Designing a minibinder against the transcriptional regulator MraZ

The target is MraZ from Sphingobacteriaceae: MSFLIGEYECKMDTKGRMVLPAALKRQLPDVEREGLVINRGFEKHLVIYTREEWNAITARLAQLNQYVEKNRMFIRSFTRGATELSLDAAGRVLLPKSLLEYSGITGEVVLACQVNKIEVWSKDGYEDFMNGDLGEDFSALAEQVMGGFDLGGLANG

The starting binder, and first baseline, is: DDDDENILLIAAIIFEMIFSLERAAEFYKKSKDPEEKKIIESFYNEVLETSLRRIIIRIRRSQ

A model of the two together, with the target as the first chain:
């Protein structure tokens, strides 16, 4: 599994197809053979995983005690609507219409890599999310969390 | 109801955050390139920040 890096701007055609940027495609070995998995995000965006990463996520979800109703609801909510993407001969992916309607993505697209996943946003939606003013609550929480976390400690565990 | 949906969404954000942070830690531990380690650390912090932003948005929507 590769560490995914970069933020890319793409254009989507009227049929919902977009060409994966070459720099991103180079980070996705085997994408032509294995394809990708796309699902809903938590905001008005979508999330793309490699097949390998999606399988790791679902394996982790399968470790939850499924006799607990809240856990079953969580697993179902998390995995609902996940759809396979395949590259065509031109290196394009076709985004499902239902997911485009969910996310409001048209025309200009931002692909934002986040370690193990690729977030897909409309350009306007991305700017609204990233530039939104969350006020003093966000600033205080962010400072507390950022000041308390130590990547070296997590990596040693 | 709406409270249950928000709880499930917040749980999903936290789950995805923890999973991504664990991946970043794995890459950090395996990396032998100091510049790559700096890039990984920057993304670790970015995952934390964006996840917190999403949680706050959901909390505000429930109010």
């Amino acid at each position: 599994m590769s560490f995914l890096i970069g933020e890319y701007e793409c254009k989507m055609d009227t049929k919902g197809r977009m060409v994966l940027p070459a720099a991103l495609k180079r980070q996705l070995p085997d994408v032509e053979r294995e394809g990708l998995v796309i699902n809903r995000g938590f905001e008005k965006h979508l999330v793309i995983y490699t097949r390998e990463e999606w399988n790791a996520i679902t394996a982790r979800l399968a470790q939850l005690n499924q006799y607990v109703e809240k856990n079953r609801m969580f697993i179902r909510s998390f995995t609902r609507g996940a759809t396979e993407l395949s590259l065509d001969a031109a290196g394009r992916v076709l985004l499902p219409k239902s997911l485009l309607e969910y996310s409001g993505i048209t025309g200009e697209v931002v692909l934002a890599c986040q370690v193990n996943k690729i977030e897909v946003w409309s350009k306007d939606g991305y700017e609204d999310f990233m530039n939104g003013d969350l006020g003093e609550d966000f600033s205080a929480l962010a400072e507390q969390v950022m000041g308390g976390f130590d990547l070296g400690g997590l990596a040693n565990g | 109801d709406d409270d249950d949906e928000n709880i499930l969404l917040i749980a999903a954000i936290i789950f995805e955050m923890i999973f991504s942070l664990e991946r970043a830690a794995e890459f950090y531990k395996k990396s032998k390139d100091p510049e790559e380690k700096k890039i990984i650390e920057s993304f670790y912090n970015e995952v934390l920040e964006t996840s917190l932003r999403r949680i706050i948005i959901r909390i505000r929507r429930s109010q």

All structures and binding changes here are computed, with a prediction model's score standing in for laboratory measurement.

1. The substitutions I39M and R60A leave predicted binding about the same. Both lie in the binder's second helix. M39 rests against target I5, which the isoleucine only grazes. Binder R60 lies against target L134 and hydrogen-bonds to its backbone, whereas the alanine touches target L141 instead. Gains and losses may cancel, and the baseline stays.

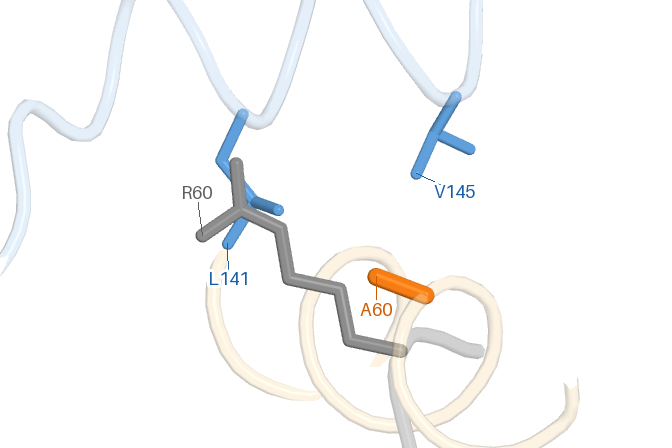
R60A near target L141 and V145, with the old binder laid onto the new pose, the old side chain in gray, the new one in orange and target residues in blue. The close-ups each come from a single predicted structure, whose polar contacts are dashed; the text follows the consensus of the predictions, so the two can differ.

2. With I18Q and I57R, predicted binding is stronger. Position 18, in the first helix, has no lasting contact with the target in either form. In the second helix, R57 keeps the isoleucine's packing against target F129, adds a hydrogen bond to that residue's backbone and forms a salt bridge with target E43. Arginine's long stem and charged tip plausibly suit this mix of aromatic and acidic neighbors, although neither substitution is tested alone. Both enter the baseline.

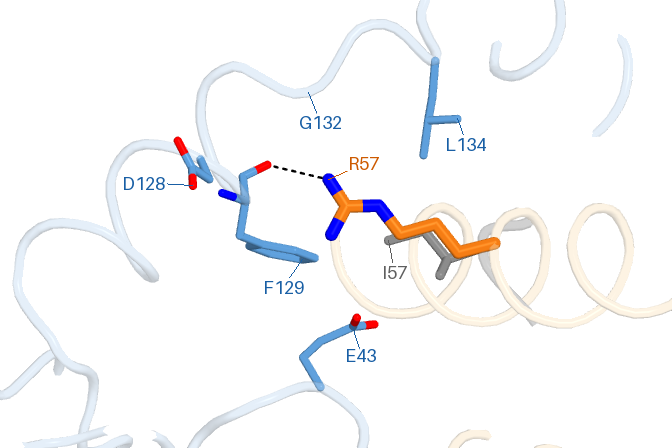
I57R with target E43, D128, F129, G132 and L134.

3. The mutant carrying S20Q and L48D is far inferior by the score. In the baseline, binder S20 hydrogen-bonds to target N116, and binder L48 sits against target M146. The mutant cannot be placed reliably on the target, so its contacts are unknown. A charge on a nonpolar surface could be costly, as could a longer side chain where serine fits. Neither substitution is kept.

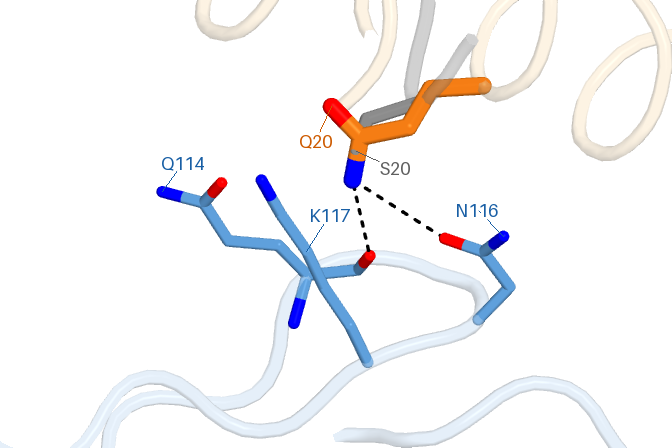
S20Q with target Q114, N116 and K117.

4. Introducing two tryptophans, L8W and I56W, makes little difference to the score. Binder position 8 keeps target M73 but exchanges F74 for K70. Binder W56 spreads over target L134, D137 and F138 as well as L141, the isoleucine's partner. Touching more of the target does not necessarily improve a design, and the baseline is unchanged.

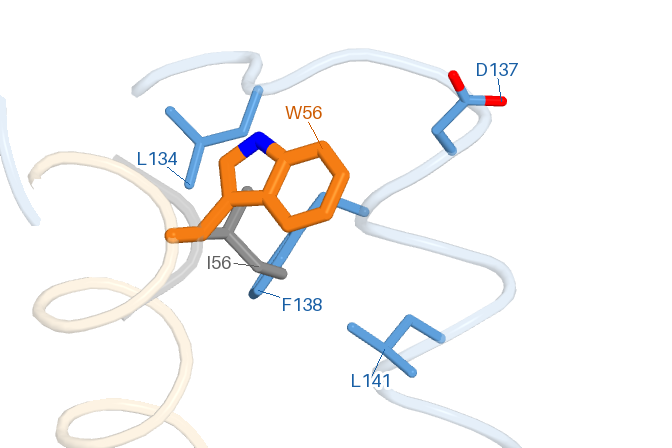
I56W among target L134, D137, F138 and L141.

5. R23N with I56Y makes predicted binding far weaker. R23, in the binder's first helix, forms a salt bridge with target E53, which the shorter, neutral asparagine reduces to a hydrogen bond. Binder Y56 lies against target L134 and F138 in place of L141. Losing the charge pair is a plausible cause, but the tyrosine may share the blame. Both are discarded.

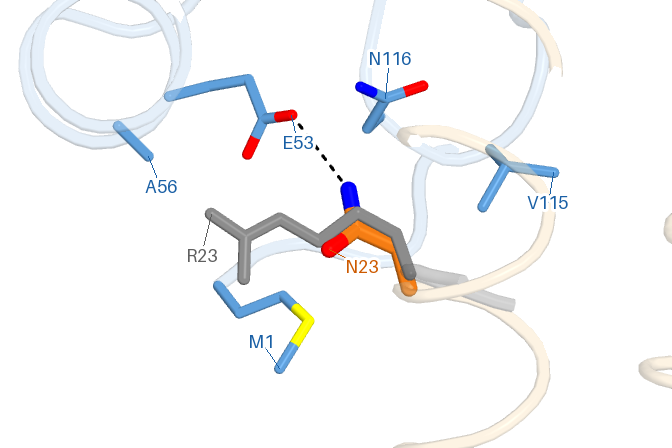
R23N with target M1, E53 and N116.

6. After I13A and E16A, both in the first helix, predicted binding is weaker. Binder A13 still touches target F42. The change at binder position 16 is greater: glutamate lies against target F42, hydrogen-bonds to Y49 and pairs with the charge of K117, while alanine scarcely reaches K117. The loss of this polar network probably explains the decline, though the pair is not separated. The baseline holds.

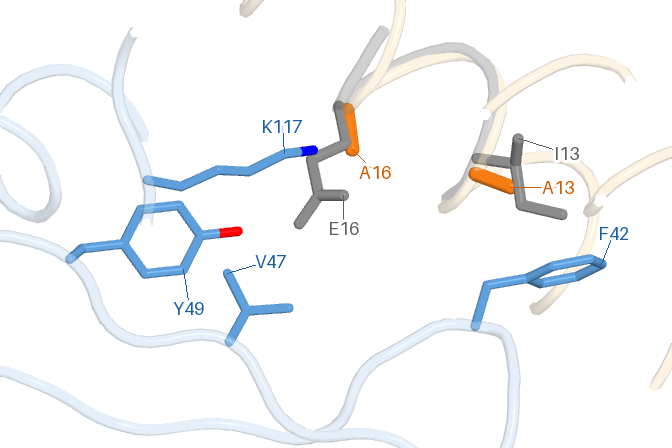
E16A and I13A with target F42, V47, Y49 and K117.

7. The single substitution R54M gives far stronger predicted binding. In the binder's second helix, R54 makes a salt bridge with target E119 but also sits near the like charge of target K117. Methionine preserves the packing against target E43 and F129 and extends it to F42 and H45. Nearby, binder E46, V47 and T50 gain contacts with target Q114. A flexible, neutral side chain seems to suit this partly aromatic site, and relief from repulsion may outweigh the lost salt bridge. M54 joins the baseline.

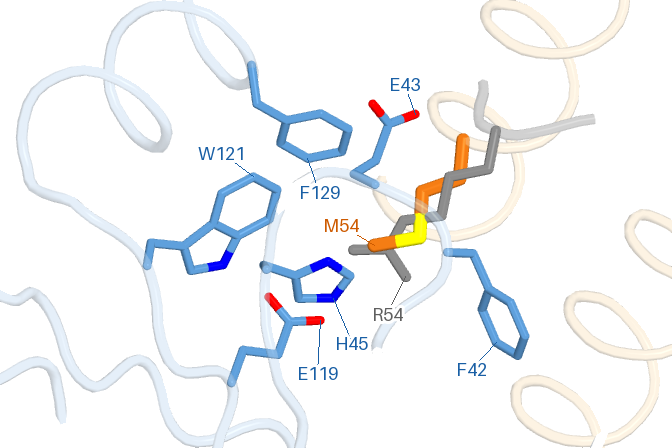
R54M among target F42, E43, H45, E119 and F129.

8. R23K together with E49R is inferior by the score. Binder K23 retains the salt bridge to target E53, and binder position 49 makes no persistent contact before or after. The contacts that binder E46, V47 and T50 have just gained with target Q114 disappear, which may contribute, but this mutant cannot show which substitution is responsible. It is set aside.

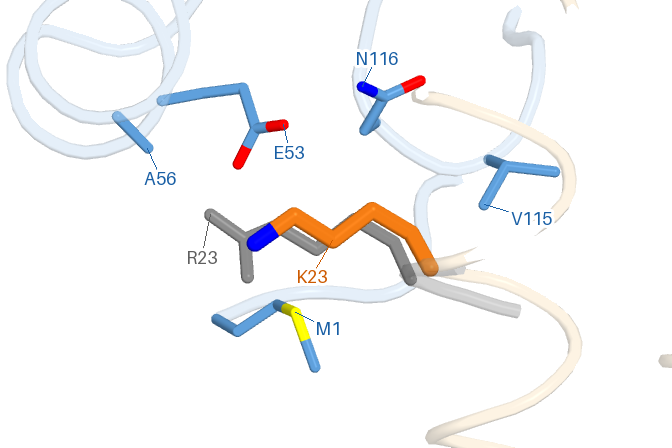
R23K with target M1, E53 and N116.

9. I59R has no appreciable effect on predicted binding. Near the end of the binder's second helix, isoleucine makes no regular contact with the target, and arginine only brushes target L141. The position appears peripheral, which would explain its tolerance of a charge. The baseline keeps I59.

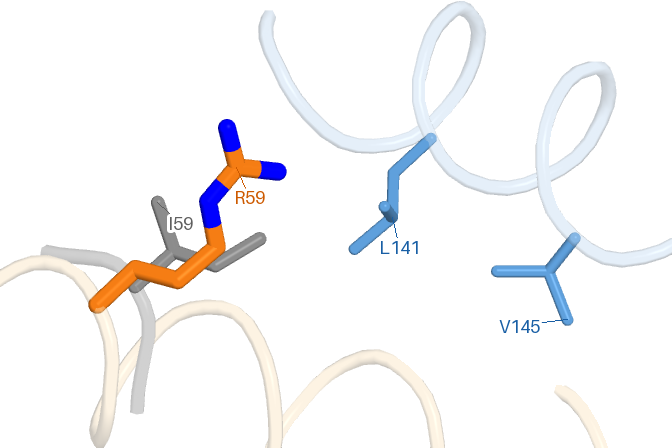
I59R near target L141 and V145.

10. When F27M is combined with L52R, predicted binding is far weaker. Binder M27 touches the same target residues as the phenylalanine: M1, S2, F3 and V115. Binder R52 leaves the leucine's nonpolar partners, target F138 and A142, for a hydrogen bond to S139, a salt bridge with E143 and contact with M146. Meanwhile binder L48 loses target M146, and binder E46 loses target Q114. The new polar bonds apparently cannot make up for disturbed packing, the missing aromatic ring, or both. The mutant is dropped.

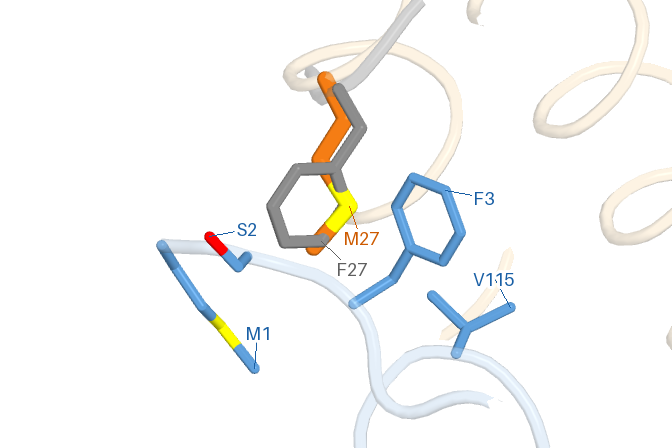
F27M with target M1, S2, F3 and V115.

11. T50N alone scores about level with the baseline. At this second-helix position, asparagine does what threonine does, hydrogen-bonding to target Q114 and leaning on target F129. Binder R57 gains a salt bridge with target D128, while binder R53 loses hydrogen bonds to the target backbone. The exchange looks even, and the substitution is not adopted here.

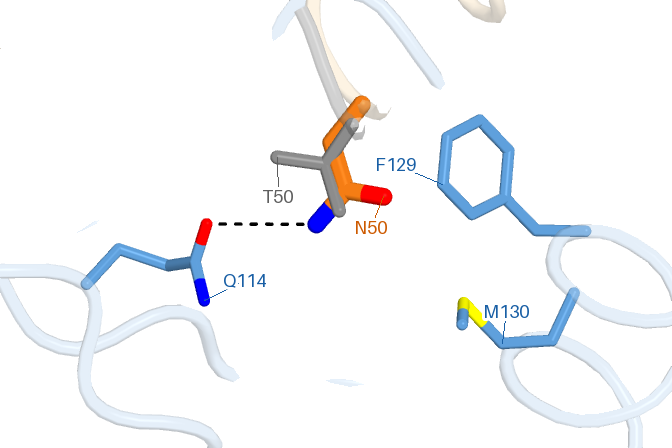
T50N with target Q114, F129 and M130.

12. F27W and I55Q yield a mutant that is far inferior by the score. The larger ring of binder W27 keeps target M1, F3 and V115 but trades S2 for N116. Binder Q55 gives up the isoleucine's contact with target V145. Elsewhere, binder F15 loses target I57, and binder T50 loses its hydrogen bond to target Q114. Excess bulk at 27 or lost hydrophobic contact at 55 could be responsible, and neither change is retained.

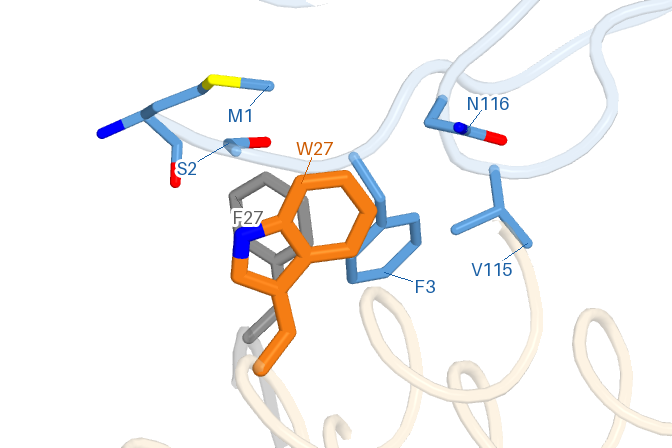
F27W with target M1, S2, F3, V115 and N116.

13. With R23K by itself, predicted binding is weaker. Lysine still pairs with target E53 and touches target N116, but it no longer packs against E53, and binder F27 loses target V115. Positive charge alone is therefore not enough in these predictions. Arginine's broad, flat guanidinium group may fit the site better than lysine's compact amine. R23 stays in the baseline.

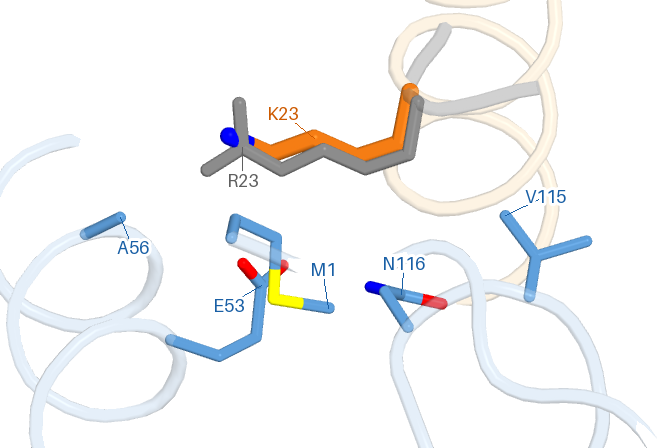
R23K beside target E53, V115 and N116.

14. Pairing A12G with T50N makes predicted binding stronger. In the binder's first helix, A12 rests against target F42 and F74, whereas glycine only skims these rings and F78. Binder N50 again keeps target Q114 and F129, and binder N45, L48 and R53 gain contacts with target M146, F149 and F138, respectively. Since T50N alone is neutral on the same baseline, the gain points to A12G, by itself or in combination. The local contacts do not explain it, though removing a methyl group might let the helices settle differently. Both substitutions are carried forward.

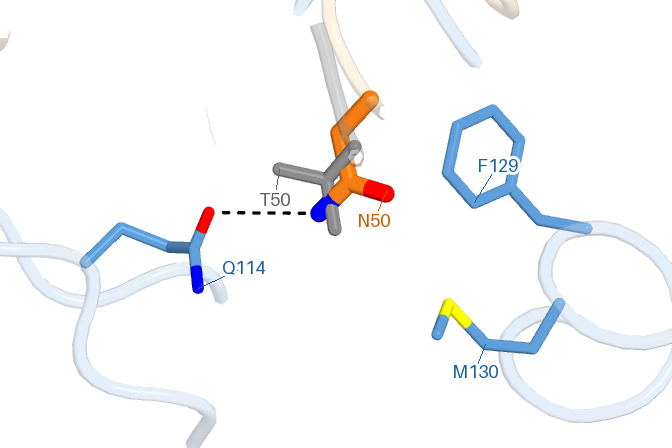
T50N beside target Q114, F129 and M130.

15. F19I and R60K leave the score essentially where it is. Binder I19 keeps target I57 and R60 but loses the phenylalanine's reach to E53 and A56. At the binder's own position 60, lysine preserves the hydrogen bond to the backbone of target L134 without the packing. The remaining contacts seem sufficient, but the baseline does not change.

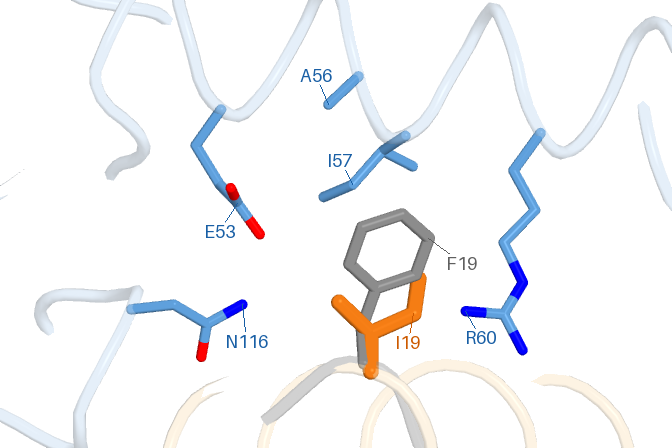
F19I with target E53, A56, I57 and R60.

16. The combination of R23K and E46N is inferior to the baseline by the score. Binder K23 holds the salt bridge with target E53 but loses packing against target M1 and E53. Binder N46 hardly reaches target Q114, to which the glutamate hydrogen-bonds, and binder N50 loses its bond to Q114 as well. Because R23K is unfavorable alone, any added cost of E46N is uncertain. Neither is kept.

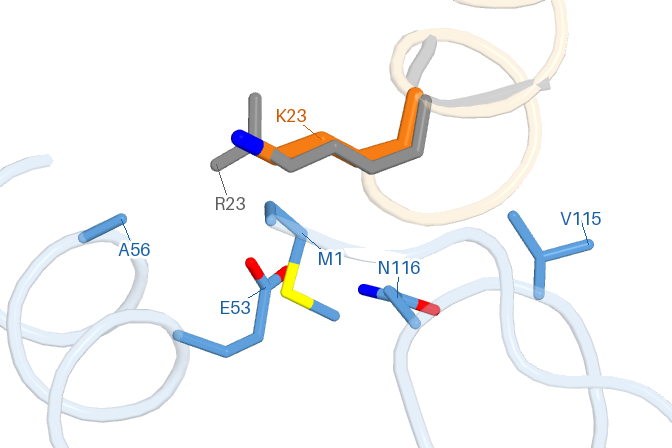
R23K near target M1, E53, A56 and N116.

17. For R23K with I56K, predicted binding is weaker. Binder K23 again pairs with target E53 without packing against it. Binder K56 stays on target L134 and hydrogen-bonds to its backbone, but loses the isoleucine's contact with target F138. The result agrees with the other K23 mutants, so it says little about lysine at 56. The baseline stands.

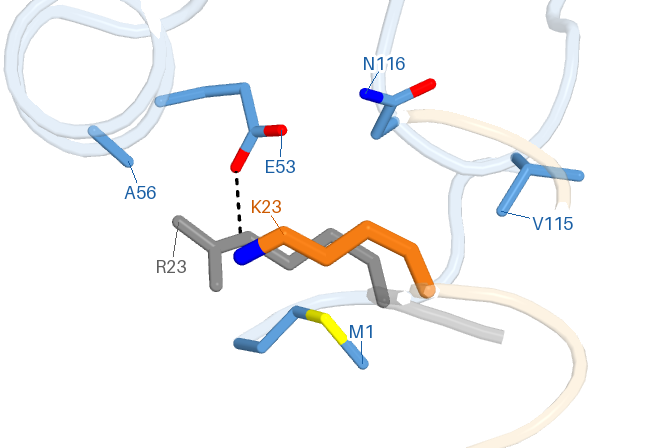
R23K with target M1, E53, V115 and N116.

The best design overall is mutant 14, which carries A12G, I18Q, T50N, R54M and I57R and is far superior to the start by the score: DDDDENILLIAGIIFEMQFSLERAAEFYKKSKDPEEKKIIESFYNEVLENSLRMIIRRIRRSQ

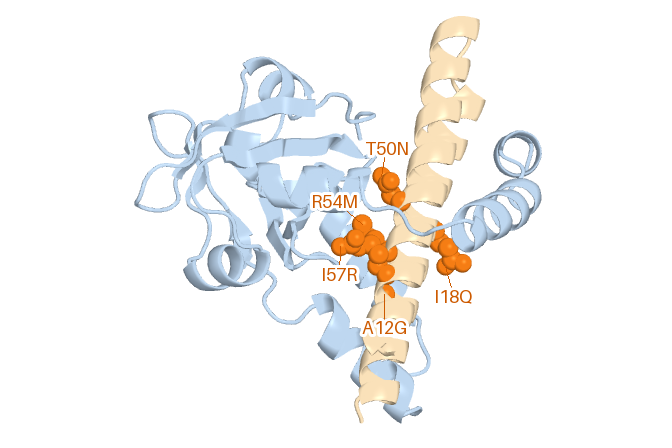
The final complex, with the target in pale blue, the binder in pale orange and the side chains that differ from the start as orange spheres.

Against MraZ, the predictions favor hydrophobic packing along both binder helices, supported by well-matched polar groups. On the first helix, L8, I13, F15 and F19 cover a surface that includes target F42, I57, F74 and F78, while binder F27 meets the target's N-terminus. Glycine is favored at binder position 12, at least alongside N50, and isoleucine is tolerated at 19. The preferred polar anchors are glutamate at 16, facing target Y49 and K117, and specifically arginine at 23, facing target E53.

On the second helix, the clearest preference is for neutral methionine over arginine at 54, near target F42, H45 and F129. Arginine at 57, introduced together with Q18, appears to suit target E43, D128 and F129. Binder L48, L52 and I56 supply nonpolar side chains for the target stretch from L134 to F149, and binder E46 and N50 supply hydrogen bonds to target Q114.

The predictions argue against placing a positive charge beside target K117 and against replacing binder R23, even with lysine. On the less certain evidence of paired substitutions, they also disfavor trimming binder E16, replacing F27, or putting a charge at 48 or 52.